Mutations in an antibody Fv against a HEPN domain protein

The target was a HEPN domain-containing protein from Cyanophyceae: MDTYHRQCQLGASRRRLEDALKLHEQKRWTGAIYLGGYAVECALKSLICYEQGKNHFKETTVFQKIQGARLHNLTNLLNELKYIEKSIQLDRSGIYKAAWKLVSSMWDNDELRYSDKLGDEEDSEKFIAAVKILHTFFLARQNEAS

The starting antibody Fv was: VH: QVQLLESGAELARPGASVKLSCKASGYDIADYRMQWVRQRPGQGLEWIGAIYAKRGDIRYSQKFKGKATLTADTSSSTASMQLSSLASEDSAVYYCARLPSLKHYWGQGTSVTVSS VL: DIQMTQSPSSLSASLGGKVTITCKANQDIGLLVAWYQHKPGKGPRLLIYYTRLLQSGISSRFSGSGSGRDYSFSISNLEPEDAATYYCLQDENKIKTFGGGTKLEIK

Co-folded model of the target and the binder:
């Protein structure tokens, strides 16, 4: 099946979260953070499809607007979901805003992919907890359970 | 199987220094941050600092900068804390611990008594 | 360092009741607030992490909430086993600060 299909993105989001948890269990802290960020990316791409009524991410206006590697920038993706972005900022608990800040600031694909000096147990724990919070939030906004 | 075994009780005079040790078994101390916490009589828990030996990353509570010095020897699986310029306020039970972890481990505590 | 002011320092409550304990930071902090239970002769036990997430194996009678500077922790349907001292812990930039603790007695 085409990897840009919404259901492929949604399934990938769930699998990357599971992968991050397994890597954390194996003390692969940097790898857990790396794959955990993709859980959020895939959930956002799926949510963009849902919001635009498209079955395929390539059919979204976001795909035509954001070029290449910028599709891996989580902030670029969230900026295309203005109602969701506003909901995060206005939520009185503050927990989604804090989780977003942690994930978006810590997830840097180049450093995570090639460096062996990033992340420890605490970083991986905090990152995964924030990813779980965001994953639940983004899936709920498209009528899915985590 | 993870155990943190702390060194024995210390009796010291004001102005002296002591070195407390924490021997870890069941895991490699290089892989995890070791925390130090104290509890003065009738008081709550106070975080002192932590060391992540793998990267030489040492953090202190502002209150304990200059008071505590944290080290680790990964070959002997031992973390240590030196307390300097001891005063009566430093009389407490001192713990090594792994925090915050889904499985958290605490040493049995080391009593330090400072009296003249 | 961030300071955490925990209140009350002690309280008594009846079986089946509800209590709420608060911690106030001296500046805005993120989601990294935890709540621990500490009983004599035992190590502290993690109950709530990241402000409101329940640790595995912990009863849903325990709950947490908060944002910015103000965080709270509640125990509902109090049981005799809930008698303990409770601590908040904040964990920004790997610098940790405990609140002063709250001793809970059950009548």
């Amino acid at each position: 099946m085409d990897t840009y299909h919404r259901q492929c993105q949604l399934g990938a989001s769930r699998r990357r979260l599971e992968d991050a948890l397994k890597l954390h269990e194996q003390k692969r802290w940097t790898g857990a953070i790396y794959l955990g960020g993709y859980a959020v990316e895939c959930a956002l791409k799926s949510l963009i499809c849902y919001e635009q009524g498209k079955n395929h991410f390539k059919e979204t206006t976001v795909f035509q607007k954001i070029q290449g590697a910028r599709l891996h920038n989580l902030t670029n993706l969230l900026n295309e979901l203005k109602y969701i972005e506003k909901s995060i900022q206005l939520d009185r608990s503050g927990i989604y805003k804090a989780a977003w800040k942690l994930v978006s600031s810590m997830w840097d694909n180049d450093e995570l992919r090639y460096s062996d000096k990033l992340g420890d147990e605490e970083d991986s724990e905090k990152f995964i907890a924030a990813v779980k919070i965001l994953h639940t939030f983004f899936l709920a906004r498209q009528n899915e359970a985590s | 199987q993870v155990q943190l075994l702390e060194s024995g009780a210390e009796l010291a005079r004001p102005g002296a220094s002591v070195k407390l040790s924490c021997k870890a078994s069941g895991y490699d101390i290089a892989d995890y941050r070791m925390q130090w916490v104290r509890q003065r009589p009738g008081q709550g828990l106070e975080w002192i600092g932590a060391i992540y030996a793998k990267r030489g990353d040492i953090r202190y509570s502002q209150k304990f900068k200059g008071k505590a010095t944290l080290t680790a020897d990964t070959s002997s699986s031992t973390a240590s804390m030196q307390l300097s310029s001891l005063a009566s306020e430093d009389s407490a039970v001192y713990y090594c611990a792994r925090l915050p972890s889904l499985k958290h481990y605490w040493g049995q505590g080391t009593s330090v008594t400072v009296s003249s | 360092d961030i300071q955490m002011t925990q209140s009350p320092s002690s309280l008594s409550a009846s079986l089946g009741g509800k209590v709420t304990i608060t911690c106030k930071a001296n500046q805005d902090i993120g989601l990294l607030v935890a709540w621990y239970q500490h009983k004599p002769g035992k190590g502290p036990r993690l109950l709530i992490y990241y402000t409101r997430l329940l640790q595995s194996g912990i009863s849903s009678r325990f709950s947490g909430s908060g944002s910015g500077r103000d965080y709270s922790f509640s125990i509902s349907n109090l049981e005799p086993e809930d008698a303990a001292t409770y601590y908040c812990l904040q964990d920004e930039n790997k610098i940790k600060t405990f609140g002063g603790g709250t001793k809970l007695e059950i009548k």

Every structure here was modeled, so every binding outcome was a prediction rather than a measurement.

The first variant combined heavy Tyr32His in CDR-H1 with light Leu31Phe in CDR-L1, numbering each chain sequentially. The tyrosine had rested against target Lys27, Trp29 and Glu121, and the leucine against target Ile95, Ala98 and Ala99. This variant was predicted to bind more strongly, and it became the working design. The histidine kept Trp29 and hydrogen-bonded to Glu121, while the phenylalanine also reached target Leu102, Ala130 and Ile133. Fuller coverage of that hydrophobic patch may have helped, though either mutation could have been responsible.

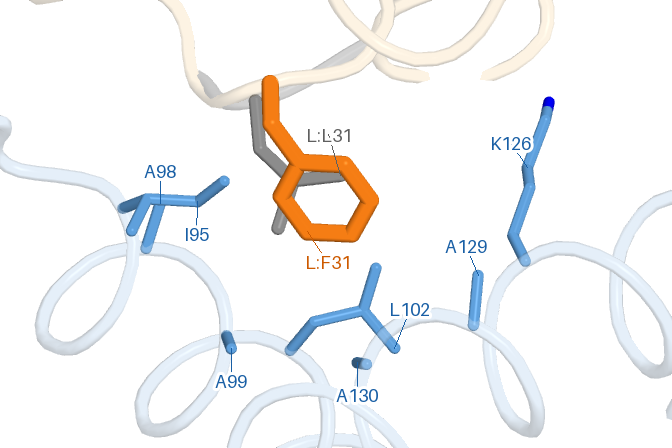
Light Leu31Phe is shown near target Ala98, Leu102 and Ala130, with the old side chain gray, the new one orange and the target's residues blue. In every panel, a dashed line is a polar contact in that particular model; a bond that most other predictions lack is treated as absent in the text.

Next came heavy Ile29Leu in CDR-H1 and heavy Ser101Ala in CDR-H3. The isoleucine had made no lasting target contact, and the serine had a backbone hydrogen bond to target Glu125. With both applied, predicted binding was enhanced, and both were carried forward. The contacts stayed the same and did not explain the gain.

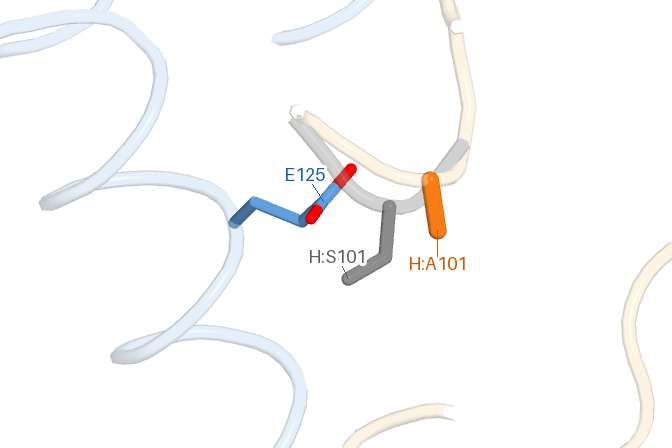
Heavy Ser101Ala is shown beside target Glu125.

Light Tyr50Phe and light Arg52Ser both lay in CDR-L2. The tyrosine had hydrogen-bonded to target Glu125 and lain against Glu125, Lys126 and Ala129, while the arginine had only grazed target Ile95 and Ile133. The computed outcome was a loss of binding. Both new residues merely brushed Ile95, and light Lys94 lost its salt bridge to target Asp120. The tyrosine's hydroxyl may have been holding its ring against the helix.

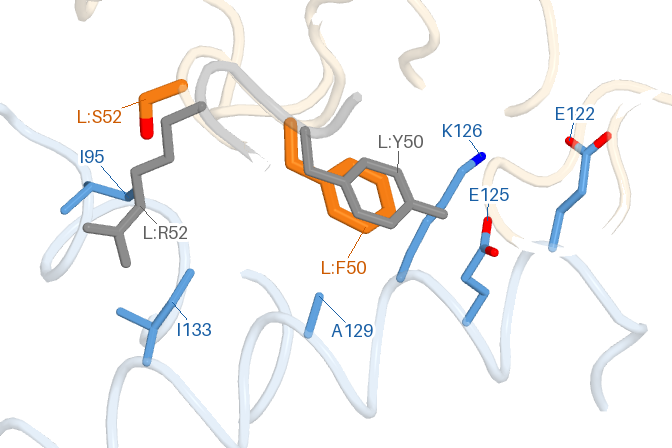
Light Tyr50Phe and Arg52Ser are shown with target Ile95, Glu125, Lys126 and Ile133.

Heavy Arg33Asp in CDR-H1 was paired with light Tyr50Asp. The arginine had formed a salt bridge with target Asp120, and the tyrosine had held target Glu125. Under these mutations, the modeled affinity moved sharply downward. Heavy Asp33 sat close to target Asp120 and Glu122, and light Asp50 scarcely reached target Ala129. Repulsion between acids plausibly compounded the loss of the ring's packing.

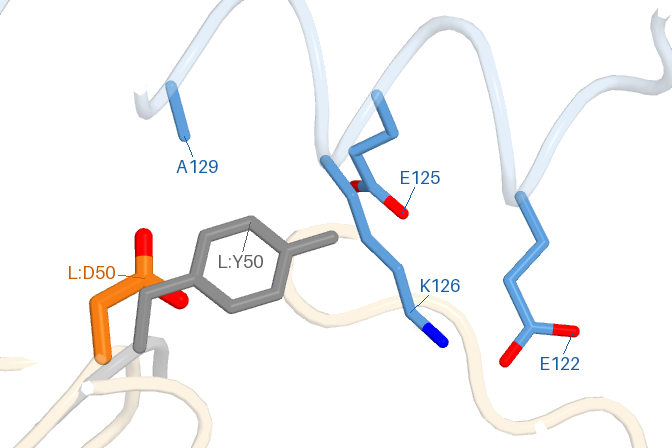
Light Tyr50Asp is shown with target Glu122, Glu125, Lys126 and Ala129.

Light Arg52Phe came with light Glu92Tyr in CDR-L3. The arginine had skimmed target Ile95 and Ile133, and the glutamate had lacked a steady partner. In this binder, the pair boosted predicted binding and joined the working design. Light Phe52 settled onto both isoleucines, while light Tyr92 just brushed target Lys126. An aromatic ring likely suited those nonpolar side chains better than a charge had, although neither mutation was tried alone.

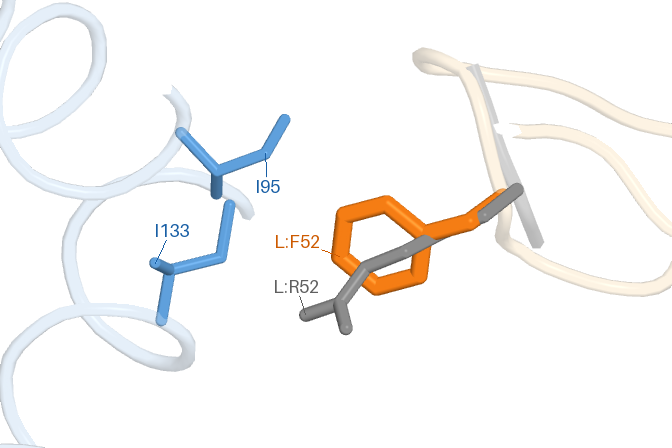
Light Arg52Phe is shown with target Ile95 and Ile133.

Heavy Pro100Gly in CDR-H3 was then tried with light Tyr50Phe. The proline had leaned on target Glu121, and the tyrosine on target Glu125, Lys126 and Ala129. Benchmarked against the working design, this variant ranked lower for predicted binding. The antibody shifted, bringing light Phe50 onto target Ala98, Ala99 and Leu102, while light Phe31 lost Leu102 and Ala130. A more flexible loop, the missing hydroxyl, or both may have let it slide.

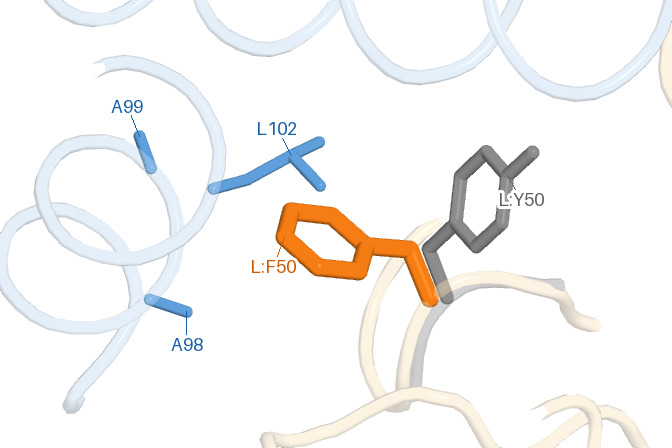
Light Tyr50Phe is shown near target Ala98, Ala99 and Leu102, with the old binder overlaid on the new pose.

Heavy Arg55Trp in CDR-H2 accompanied heavy Pro100Arg. The original arginine had lain along target Lys117 and hydrogen-bonded to the backbone of Lys117 and Gly119, and the proline had touched target Glu121. This variant was expected to bind less strongly. The tryptophan kept only the packing. Heavy Arg100 gained a salt bridge to target Glu125, but heavy Gln35 lost its hydrogen bond to target Glu122, and light Asp91 its salt bridge to target Lys126. Those losses apparently outweighed the new charge pair.

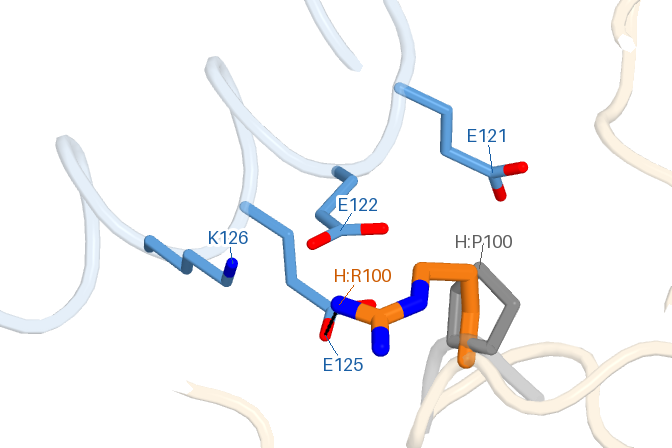
Heavy Pro100Arg is shown with target Glu121, Glu122, Glu125 and Lys126.

Heavy Arg33Asn and light Tyr50Glu replaced the residues that had bonded to target Asp120 and Glu125, respectively. With both applied, predicted binding was greatly reduced. The asparagine still hydrogen-bonded to Asp120, but the glutamate retained only the contact with target Lys126, and heavy Arg55 and light Ser67 each lost a hydrogen bond to the target's backbone. Making the binder more negative probably suited this acidic surface poorly.

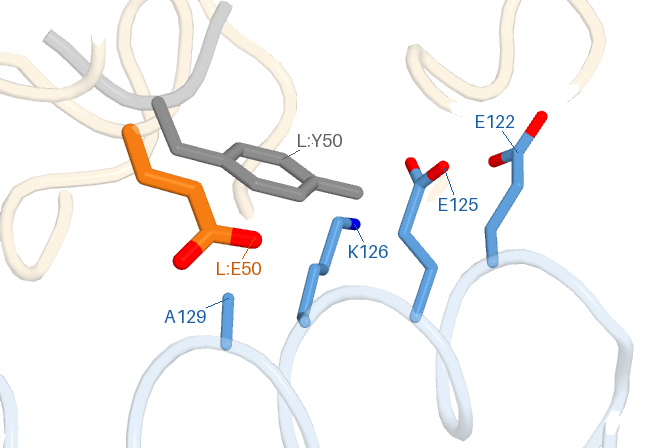
Light Tyr50Glu is shown with target Glu122, Glu125, Lys126 and Ala129.

Another variant joined heavy Pro100Leu to light Phe52Leu. The proline had sat on target Glu121, and the phenylalanine had spanned target Ile95 and Ile133. The expected outcome was a loss of binding. Heavy Leu100 spread across target Glu121, Glu122 and Glu125, while light Leu52 reached only Ile95. Covering acids with a greasy side chain may have been costly, as may letting go of Ile133.

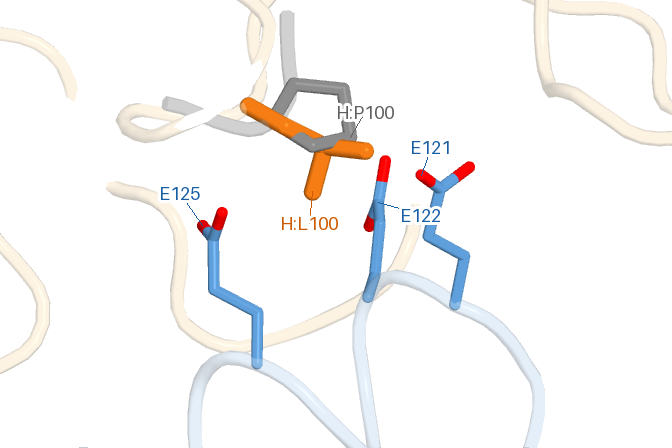
Heavy Pro100Leu is shown with target Glu121, Glu122 and Glu125.

Heavy Leu102Phe in CDR-H3 went with light Thr51Ile in CDR-L2. The leucine had met target Glu125 through packing and a backbone hydrogen bond, and the threonine had rested on target Ile95. Under these mutations, computed affinity moved downward. The phenylalanine kept the leucine's contacts and added target His24, but the isoleucine hardly met Ile95, and light Phe31 lost target Ile133. Looser packing on the hydrophobic patch was a possible cause.

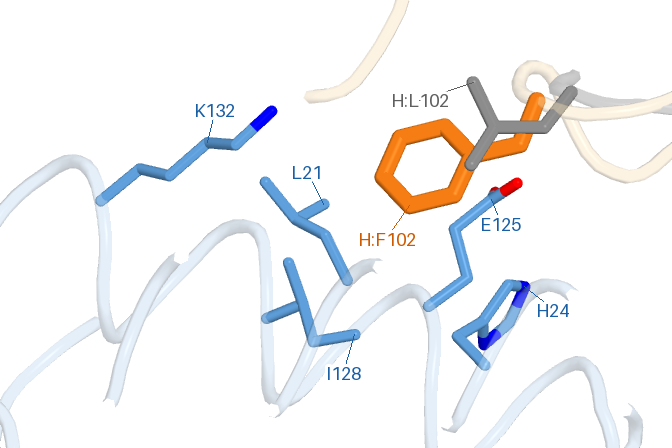
Heavy Leu102Phe is shown with target Leu21, His24, Glu125 and Ile128.

Light Tyr50Gly was combined with light Asp91Gly in CDR-L3. The tyrosine had covered target Glu125, Lys126 and Ala129. The aspartate, though near target Glu122, had held Lys126 by a salt bridge and a backbone hydrogen bond. In this binder, the pair severely reduced predicted binding. Both glycines made only glancing contacts, suggesting that the light chain had lost much of its grip around Lys126.

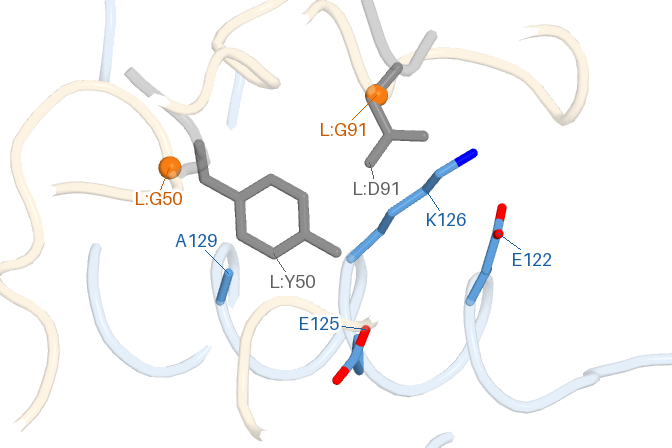
Light Tyr50Gly and Asp91Gly are shown with target Glu122, Glu125, Lys126 and Ala129.

Light Phe31Val and light Tyr50Glu followed. The phenylalanine had covered target Ala98, Ala99, Leu102, Ala130 and Ile133, and the tyrosine had bonded to target Glu125. Compared with the working design, this variant ranked lower for modeled binding. The valine reached only Ala98, the glutamate placed its charge beside Glu125, and light Phe52 lost Ile133. Reduced packing and charge repulsion likely both contributed.

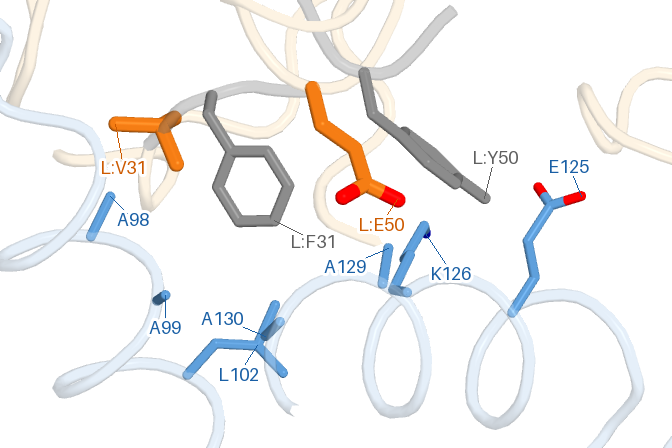
Light Phe31Val and Tyr50Glu are shown with target Ala98, Leu102, Glu125 and Lys126.

Heavy Arg55Met was paired with heavy Pro100Tyr. The arginine had bonded to the target's backbone at Lys117 and Gly119, and the proline had touched target Glu121. This variant was predicted to bind far less strongly. The methionine found no stable contact, and the tyrosine, for all its bulk, still met only Glu121. Releasing the target's loop with little in return may have explained the drop.

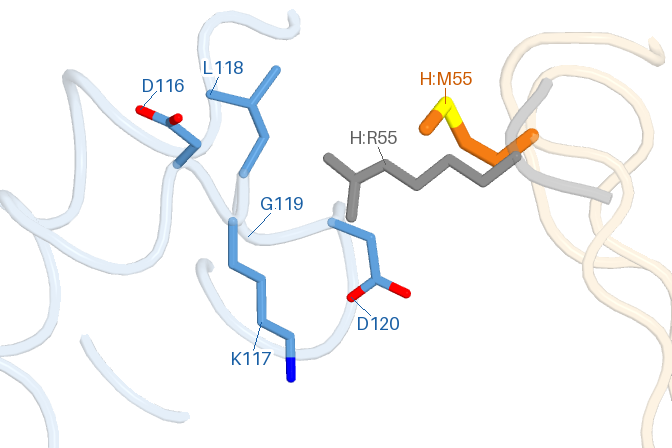
Heavy Arg55Met is shown beside target Asp116 through Asp120.

Heavy Arg55Phe and light Phe31Pro changed the arginine on that target loop and the ring on the hydrophobic patch. With both applied, predicted binding was much reduced. Heavy Phe55 had no steady partner, light Pro31 touched only target Ala98, and light Ser67 in the framework came away from target Ser93 and Gly94. Two separate anchors seemed to have weakened together.

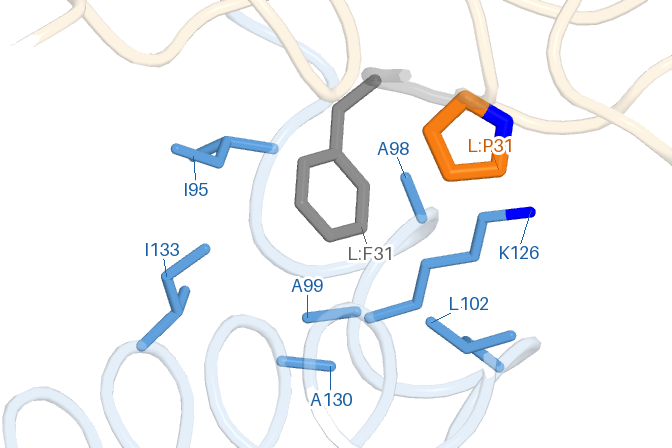
Light Phe31Pro is shown with target Ala98, Leu102, Ala130 and Ile133.

Heavy Arg33Trp came with heavy Pro100Ala. The arginine had paired with target Asp120, and the proline had rested on target Glu121. The computed outcome was no real change in binding, and the working design stayed as it was. The tryptophan lay against Asp120 and hydrogen-bonded to it, while the alanine kept the Glu121 contact. Each seemed an adequate substitute, although opposing effects could have canceled.

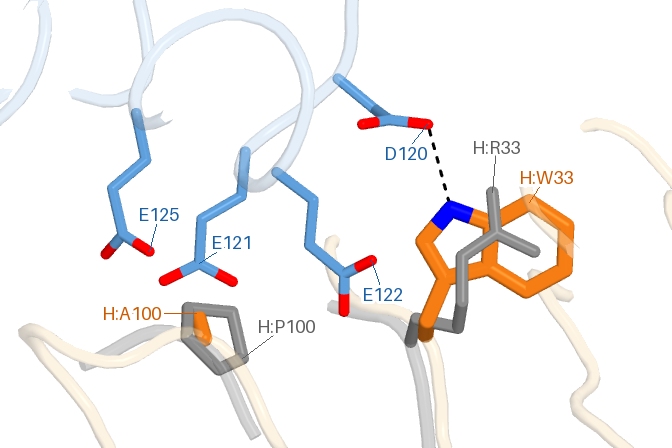
Heavy Arg33Trp and Pro100Ala are shown with target Asp120, Glu121, Glu122 and Glu125.

Light Tyr92Val and light Lys96Phe both lay in CDR-L3. The tyrosine had grazed target Lys126, and the lysine, also near Lys126, had formed a salt bridge with target Glu122. Under these mutations, predicted affinity moved downward. The valine made no lasting contact and the phenylalanine only skimmed Glu122. The antibody shifted, heavy Gln35 lost its bond to Glu122, and light Phe31 left target Leu102 and Ala130. The salt bridge may have helped set the whole orientation.

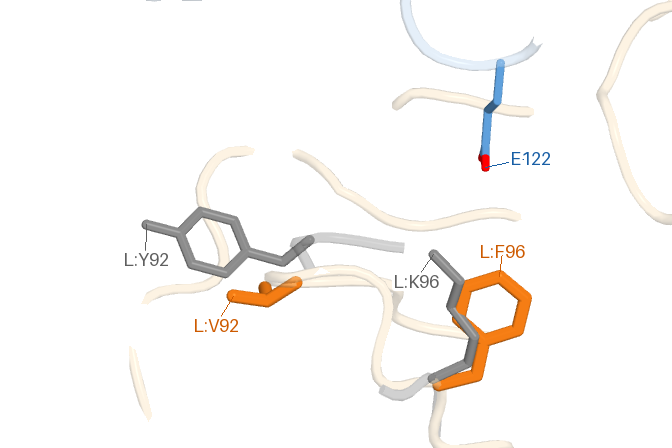
Light Lys96Phe and Tyr92Val are shown with target Glu122, with the old binder overlaid on the new pose.

The best design overall carried heavy Ile29Leu, Tyr32His and Ser101Ala, with light Leu31Phe, Arg52Phe and Glu92Tyr. It was predicted to bind far better than the start, and its interface was modeled with confidence.

Its sequence was: VH: QVQLLESGAELARPGASVKLSCKASGYDLADHRMQWVRQRPGQGLEWIGAIYAKRGDIRYSQKFKGKATLTADTSSSTASMQLSSLASEDSAVYYCARLPALKHYWGQGTSVTVSS VL: DIQMTQSPSSLSASLGGKVTITCKANQDIGFLVAWYQHKPGKGPRLLIYYTFLLQSGISSRFSGSGSGRDYSFSISNLEPEDAATYYCLQDYNKIKTFGGGTKLEIK

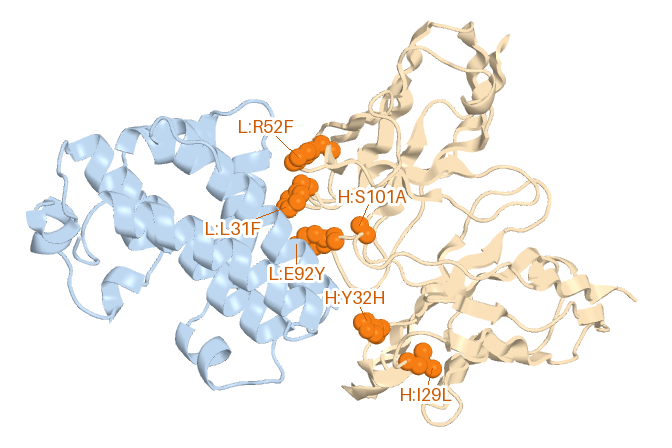
The whole final complex is shown with the target pale blue, the binder pale orange and the side chains that differ from the start as orange spheres.

So what did this target want? Mutations always came in pairs, so the lesson at each position was an inference. On the target's hydrophobic patch, the predictions favored phenylalanine at light 31 and light 52, where smaller aliphatic residues covered less. They favored tyrosine at light 50, with its ring on the helix and a hydrogen bond to target Glu125. Every variant that replaced it fared worse.

Around the target's acidic stretch, they favored positive charges and hydrogen-bond donors. Heavy Arg55 held the backbone of the neighboring loop, heavy His32 and Arg98 met target Glu121, heavy Gln35 and light Lys96 met target Glu122, and light Lys94 bridged target Asp120 and Asp123. Heavy 33 appeared to accept arginine or tryptophan against Asp120, while light Asp91 supplied the opposite charge for target Lys126. Heavy 100 did best with compact proline or alanine, next to the backbone bonds from heavy 101 and 102 to target Glu125.

The predictions argued against acids at heavy 33 or light 50, glycine or bulky residues at heavy 100, smaller residues in place of the light-chain rings on the helices, and hydrophobic replacements for heavy Arg55 or light Lys96.